Biochemist: The target is a DUF4258 domain-containing protein: MIFTIHAIQRMKQRGITIDQVKSCLEKPDKIIENEVLKAIKKIDNKILVVCYKKAGEEAVIITAYITSKIKKYL

The starting minibinder is: NIYLKEIEEKAEILRKTSVKYGLADEAAMIEEFIDSRVEGLRSYGESLLALNNLKSIQSSVSKSKKASQEQKDELNELFNEVIGLIYKIMQ

Predicted structure:
């Protein structure tokens, strides 16, 4: 996994760990494929959204955030 | 709150226009703003964080080599519209 500067900053602000991002990418509840990829994983009454791109075999993490908008994604 | 709905609508236009101009990374960051910041804009502190977030994305657009200067100018105007609405909420 490769993290952008933006992704690192947002993960620090939100208390999102590298292990949470890894778990979301390995065992997502859903993947949405648009201009970028979004891995979605439920966490209690919210979801973790990981926005990423594939660069060869690597995932490039653009950003990661938690939202209560479960129905938008699931 | 009418400003929150308008902010969300204009931010969605900004996101779609960013996609159209090949700025997929910035569009994902704008969607992040829509999903995670708009609902908290009633707090002055959250509004300041949202402004900083949008200005950071605006800076990334201005530095991008993926869009023409004319396309960047259009996006900049859209950013300024959303930012202006946030300032109205803070008053």
């Amino acid at each position: 996994m490769i993290f952008t500067i933006h992704a690192i900053q947002r993960m620090k602000q939100r208390g999102i760990t590298i292990d949470q991002v890894k778990s979301c990418l390995e065992k997502p509840d859903k993947i949405i494929e648009n201009e970028v990829l979004k891995a979605i994983k439920k966490i209690d009454n919210k979801i973790l959204v990981v926005c990423y791109k594939k660069a060869g075999e690597e995932a490039v993490i653009i950003t990661a955030y938690i939202t209560s908008k479960i129905k938008k994604y699931l | 709150n009418i400003y929150l709905k308008e902010i969300e609508e204009k931010a969605e236009i900004l996101r779609k226009t960013s996609v159209k101009y090949g700025l997929a990374d910035e569009a994902a960051m704008i969607e992040e703003f829509i999903d995670s910041r708009v609902e908290g804009l009633r707090s002055y502190g959250e509004s300041l964080l949202a402004l900083n977030n949008l200005k950071s994305i605006q800076s990334s657009v201005s530095k991008s080599k993926k869009a023409s200067q004319e396309q960047k100018d259009e996006l900049n105007e859209l950013f300024n519209e959303v930012i202006g609405l946030i300032y109205k909420i803070m008053q």

Structural biologist: All the structures and shifts in binding here are computed, and none has been checked by measurement.

Biochemist: What happens with arginine in place of the binder's Glu32 and aspartate in place of Glu39?

Structural biologist: In the second helix, Glu32 hydrogen-bonds to target His6 and Thr63, lies against Arg10 and Tyr65, and salt-bridges Arg14. Glu39 only grazes target Ser68. The variant comes out far behind in the prediction, with no reliable binding arrangement. Placing a long cation beside the target's arginines is the likelier cause, though the changes come together.

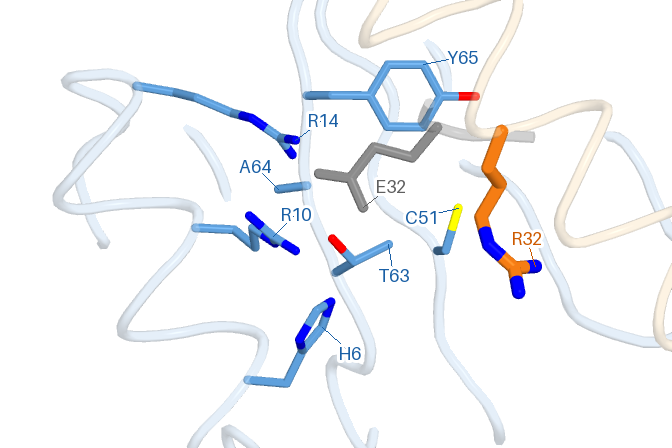
Arginine in place of Glu32 near target Arg10 and Arg14, with the old side chain gray, the new one orange and target residues blue. In every panel, a dashed line is a polar contact in that particular model; the discussion ignores those that don't recur across predictions.

Biochemist: And glutamate in place of the binder's Asp25?

Structural biologist: Asp25 forms a salt bridge with target Lys53 and rests on Ile62. The predicted effect is neutral. Glutamate keeps both partners, so the site seems to accept a longer acid.

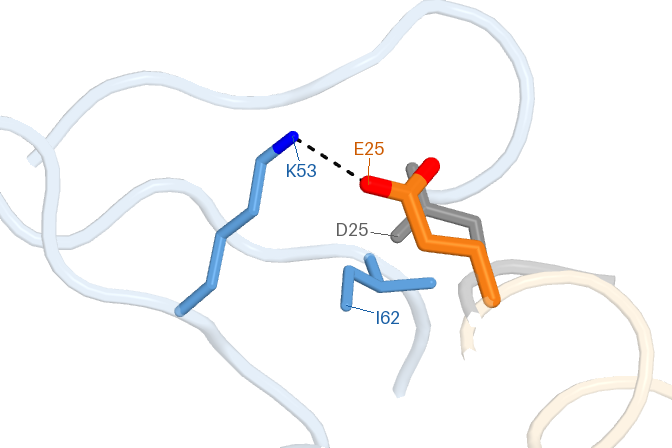
Glutamate in place of Asp25, beside target Lys53 and Ile62.

Biochemist: What about glycine in place of Ala28, with arginine in place of Glu39?

Structural biologist: Ala28 lightly touches target Val36, Cys51, Ile62 and Thr63, while Glu39 skims Ser68. The predicted effect is strongly negative, and the placement becomes uncertain. Glycine may loosen the helix, or arginine may repel the target's lysines.

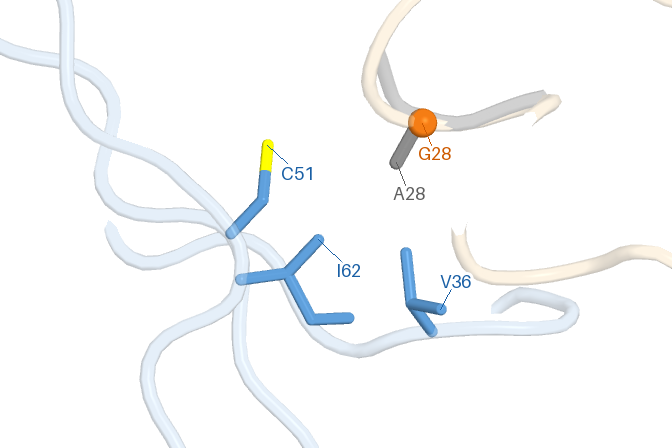
Glycine in place of Ala28, overlaid on the earlier design's pose near target Val36, Cys51 and Ile62.

Biochemist: Suppose we put tyrosine in place of the binder's Asp35?

Structural biologist: That aspartate salt-bridges target Lys69 and Lys72, hydrogen-bonds to Tyr65 and Tyr73, and has a backbone hydrogen bond with Thr67. Tyrosine comes out far behind in the prediction, without a trustworthy complex. A bulky neutral ring probably cannot stand in for a compact acid here.

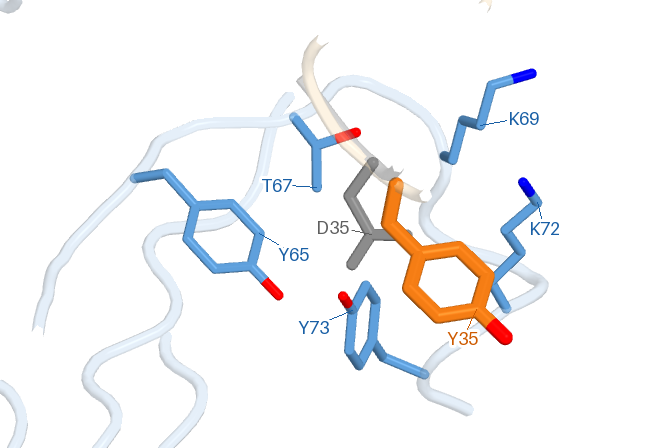
Tyrosine in place of Asp35, among target Tyr65, Lys69, Lys72 and Tyr73.

Biochemist: How about leucine in place of Ala28 and glutamine in place of Glu32?

Structural biologist: Ala28 sits close to target Cys51 and Ile62, and Glu32 reaches His6, Arg14 and Thr63. The predicted effect is heavily negative, with no dependable pose. Leucine might crowd the target's strands, but I cannot separate that from the glutamine's effect.

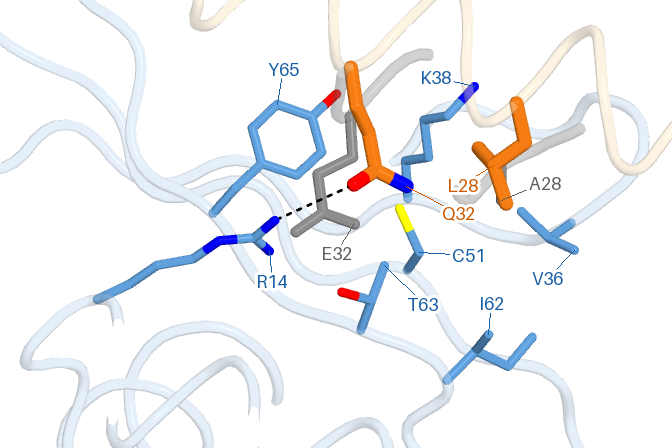
Leucine in place of Ala28 and glutamine in place of Glu32, near target Arg14, Cys51, Ile62 and Thr63.

Biochemist: What does alanine in place of the binder's Ser36 do?

Structural biologist: Ser36 hydrogen-bonds to target Arg14. The variant comes out level in the prediction. Alanine gives up that bond and leans on target Tyr65, perhaps an even exchange.

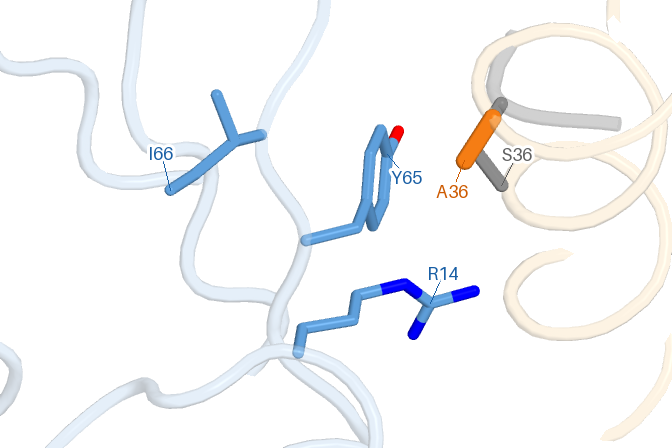
Alanine in place of Ser36, with target Arg14, Tyr65 and Ile66.

Biochemist: And lysine in place of Asp25?

Structural biologist: The aspartate pairs with target Lys53 and touches Ile62. Here the predicted effect is negative. The salt bridge disappears and only a glancing contact with Ile62 remains. Since glutamate is tolerated, negative charge appears to matter more than exact length.

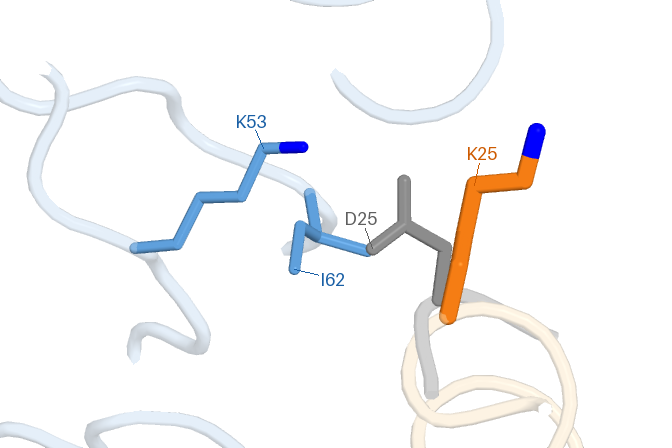
Lysine in place of Asp25, near target Lys53 and Ile62.

Biochemist: In the binder's third helix, what about aspartate in place of Asn52 and threonine in place of Asn53?

Structural biologist: Asn52 has no consistent partner, and Asn53 just brushes target His6 and Arg10. This variant comes out ahead in the prediction and becomes the current lead. Both new residues touch target Arg10 only faintly, so contacts explain little. Extra negative charge near that arginine may help.

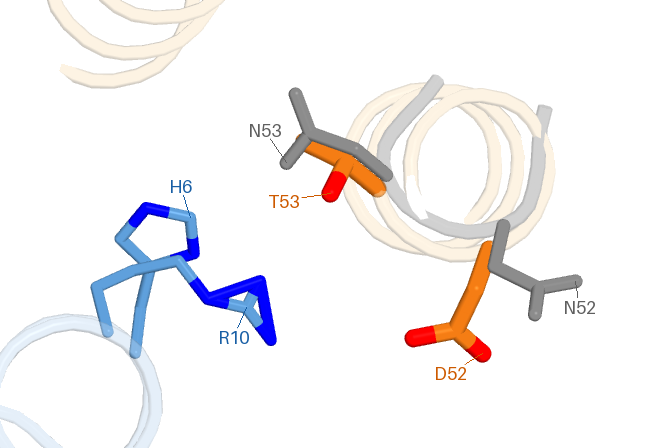
Aspartate in place of Asn52 and threonine in place of Asn53, near target His6 and Arg10.

Biochemist: From there, methionine in place of Asp25 and tryptophan in place of Thr53?

Structural biologist: Asp25 bridges to target Lys53, and Thr53 grazes Arg10. The prediction puts the variant far behind. Methionine rests on target Ile62 without the salt bridge, and tryptophan lies against His6 and Arg10. Binder Met29, Glu32 and Asp35 each lose some packing, so the large ring may disturb the fit, compounding the lost charge.

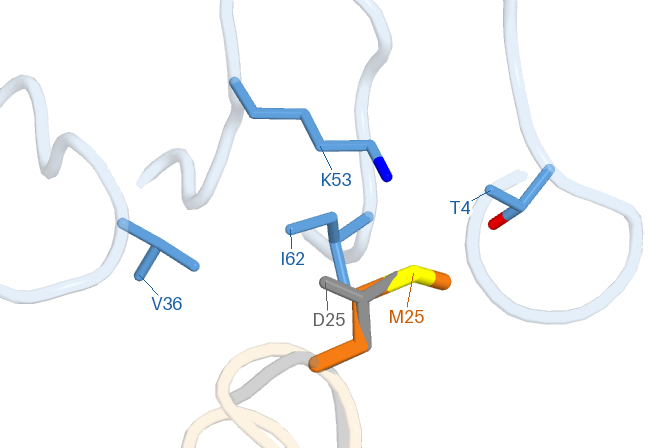
Methionine in place of Asp25, near target Val36, Lys53 and Ile62.

Biochemist: What of phenylalanine in place of Asp25 and serine in place of Asp35?

Structural biologist: These binder acids pair with target Lys53 and with Lys69 and Lys72, respectively. The predicted effect is sharply negative, and no convincing complex emerges. Neutralizing both probably removes anchors at separate spots along the helix.

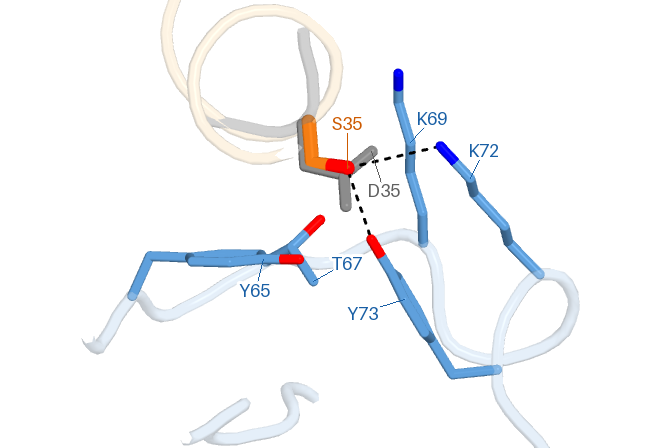
Serine in place of Asp35, among target Tyr65, Lys69, Lys72 and Tyr73.

Biochemist: And aspartate in place of the binder's Arg37?

Structural biologist: Arg37 hydrogen-bonds to target Gln13 but sits near the similarly charged Arg10 and Arg14. The variant comes out far ahead in the prediction and is now the current lead. Asp37 salt-bridges both arginines, so turning repulsion into attraction is the likely reason. Binder Glu32 also gains a bridge to target Arg10, and binder Ser36 bonds to the target's Ile66 backbone, although a few other contacts lapse.

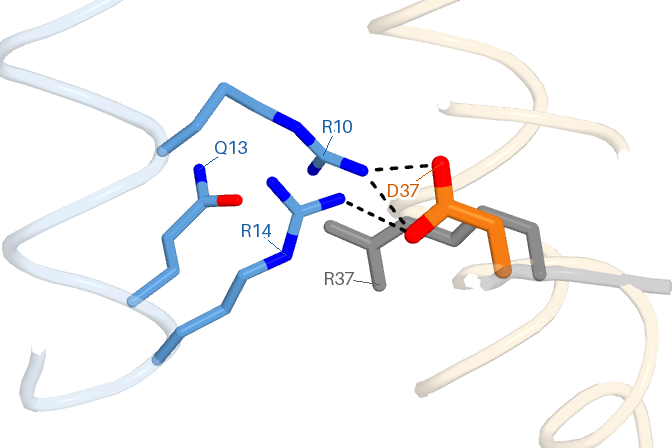
Aspartate in place of Arg37, beside target Arg10, Gln13 and Arg14.

Biochemist: What about valine in place of both Glu32 and Thr53?

Structural biologist: Glu32 now bridges target Arg10 and Arg14, and Thr53 hydrogen-bonds to Arg10. The predicted effect is strongly negative, leaving the pose unresolved. Valine's greasy, branched side chain may fit these polar surroundings poorly, but either change could be responsible.

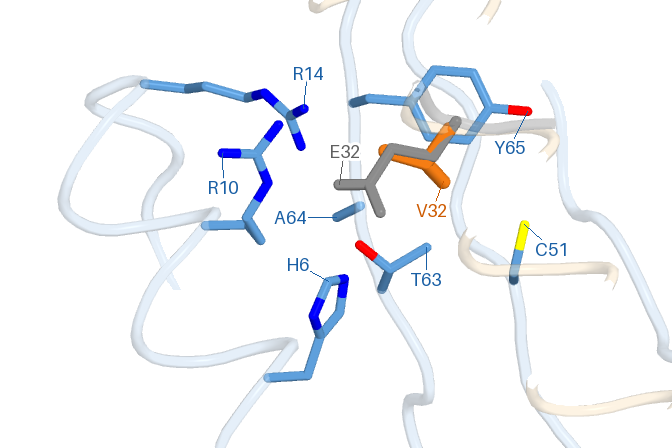
Valine in place of Glu32, overlaid on the earlier design's pose near target His6, Arg10, Arg14 and Tyr65.

Biochemist: How does isoleucine in place of Ala24 fare, with asparagine in place of Asp35?

Structural biologist: Ala24 rests against the target's Glu35, while the binder's Asp35 pairs with target Lys69 and Lys72. The variant falls behind in the prediction. Isoleucine keeps the same partner. Asparagine hydrogen-bonds to target Lys72 and Tyr73 but cannot form salt bridges, and binder Glu31 loses its own bridge to Lys72. Weaker charge pairing is a plausible cause.

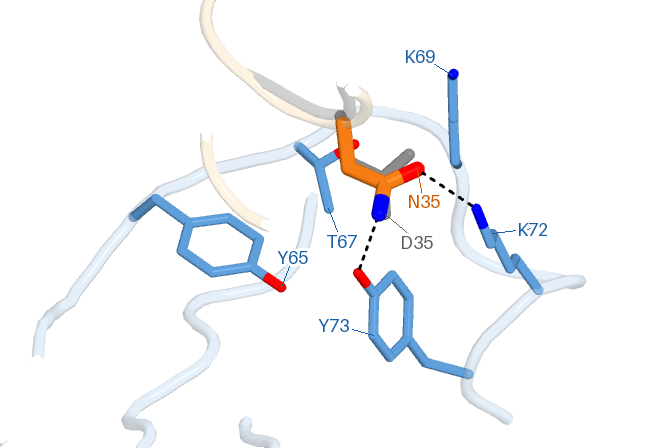
Asparagine in place of Asp35, with target Thr67, Lys69, Lys72 and Tyr73.

Biochemist: And glycine in place of Glu32, with leucine in place of Glu46?

Structural biologist: Glu32 engages target His6, Arg10, Arg14, Thr63 and Tyr65. Glu46, in a binder loop, has no lasting target contact. The predicted effect is positive, making this the current lead. Gly32 only skims target Arg14 and Tyr65, and Leu46 finds no steady partner. However, binder Met29 regains target Ile62, and binder Asp52 bonds to Gln13 and bridges Arg10, which Asp37 releases. Removing a side chain may let the helices settle differently, though neither change is tested alone.

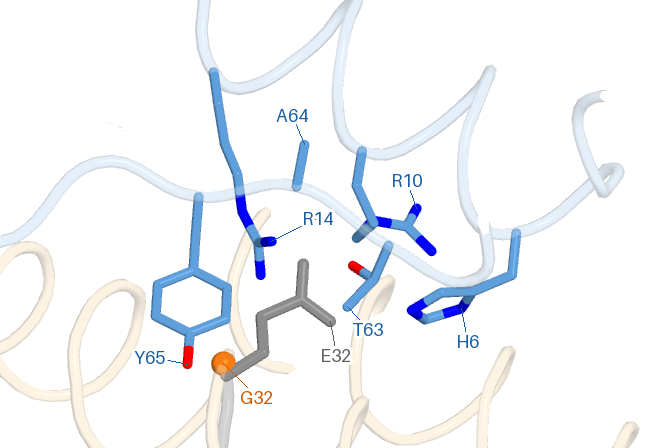
Glycine in place of Glu32, near target His6, Arg10, Arg14 and Tyr65.

Biochemist: What about phenylalanine in place of Met29 and asparagine in place of Asp35?

Structural biologist: Met29 lies against target His6 and Ile62, and Asp35 bridges Lys69 and Lys72. This comes out behind in the prediction. Phenylalanine adds contact with target Thr63, but asparagine offers the lysines only hydrogen bonds, and binder Glu31 again loses its bridge to Lys72. Both asparagine variants trail, which points to the missing charge without isolating it.

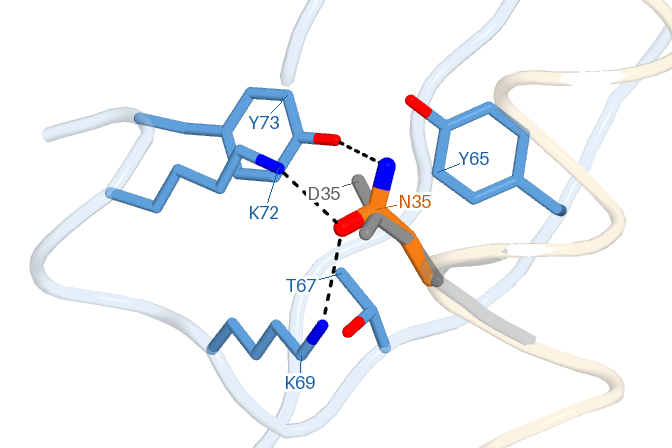
Asparagine in place of Asp35, surrounded by target Tyr65, Lys69, Lys72 and Tyr73.

Biochemist: Then serine in place of Ala24 and tyrosine in place of Leu49?

Structural biologist: Ala24 touches target Glu35, and Leu49, in the third helix, touches target Gln13. The prediction is essentially unchanged. Each replacement keeps the same partner, suggesting that these positions are permissive.

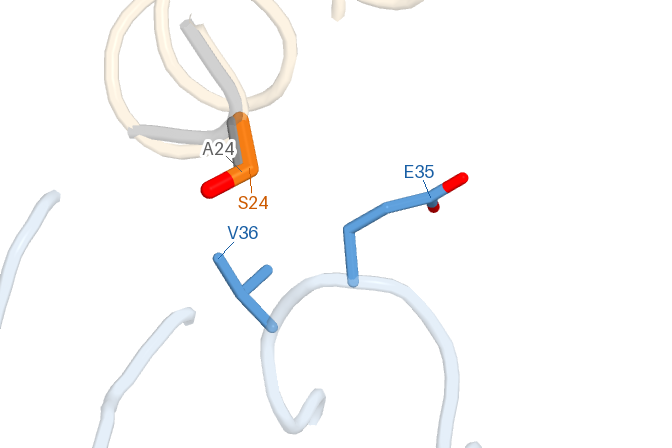
Serine in place of Ala24, beside target Glu35 and Val36.

Biochemist: How about arginine in place of Ile2 and asparagine in place of Thr53?

Structural biologist: Ile2, in the first helix, has no regular target contact, while Thr53 hydrogen-bonds to target Arg10. The variant comes out about even in the prediction. Arg2 remains unengaged, and Asn53 still touches Arg10, though it and binder Ser56 no longer hydrogen-bond there. Those bonds seem dispensable.

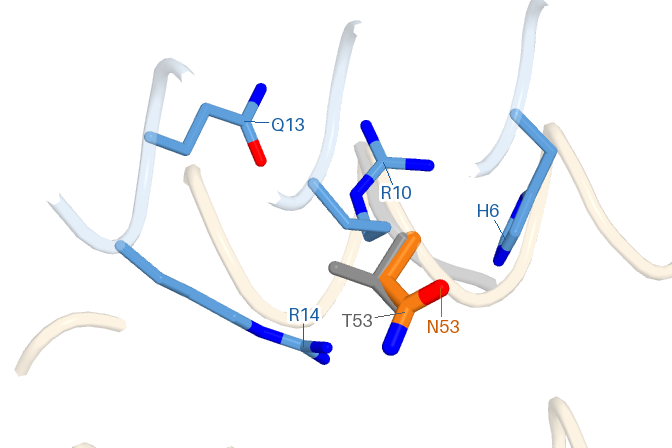
Asparagine in place of Thr53, near target His6, Arg10, Gln13 and Arg14.

Biochemist: And phenylalanine in place of Leu49?

Structural biologist: Leu49 rests on target Gln13. The predicted effect is negligible. Phenylalanine does likewise, while binder Ser56 loses its bond to target Arg10. A ring apparently offers that polar neighbor nothing extra.

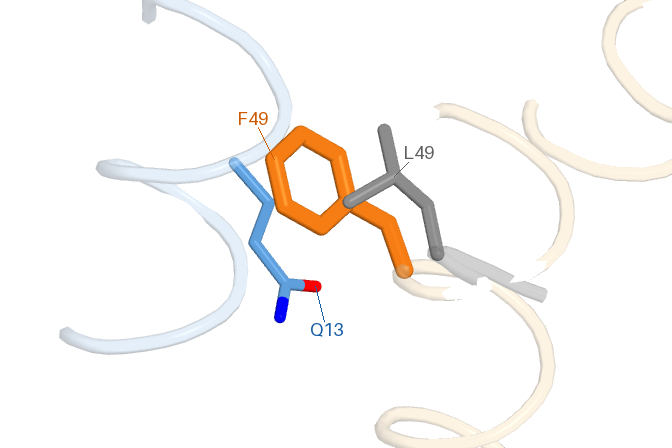
Phenylalanine in place of Leu49, beside target Gln13.

Biochemist: Which design is best overall?

Structural biologist: The one carrying Gly32, Asp37, Leu46, Asp52 and Thr53. It comes out far ahead of the start in the prediction, with a confidently modelled interface. Its sequence is: NIYLKEIEEKAEILRKTSVKYGLADEAAMIEGFIDSDVEGLRSYGLSLLALDTLKSIQSSVSKSKKASQEQKDELNELFNEVIGLIYKIMQ

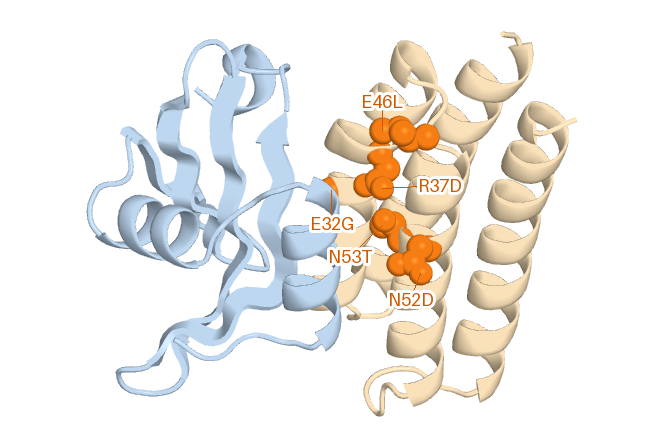
The final complex, with the target pale blue, the binder pale orange and side chains that differ from the start as orange spheres.

Biochemist: So what does this target want from a binder?

Structural biologist: The predictions favor acids facing its lysines and arginines. That means binder Asp35 against target Lys69 and Lys72, aspartate or glutamate at 25 against Lys53, and Asp37 against Arg14, the clearest single gain. Binder Glu31 pairs with target Lys38 and Lys72, and binder Asp52 with Arg10.

Between these anchors, the favored design has small residues, Ala28 and Gly32, with Met29 covering target His6 and Ile62. Threonine or asparagine serves at binder position 53, and positions 24, 36 and 49 allow some variety.

The predictions argue against positive charge at binder positions 25 and 37, and against giving up the acid at 35. Larger residues at 28, tryptophan at 53, and arginine, glutamine or valine at 32 also look risky, although each appears only alongside another change.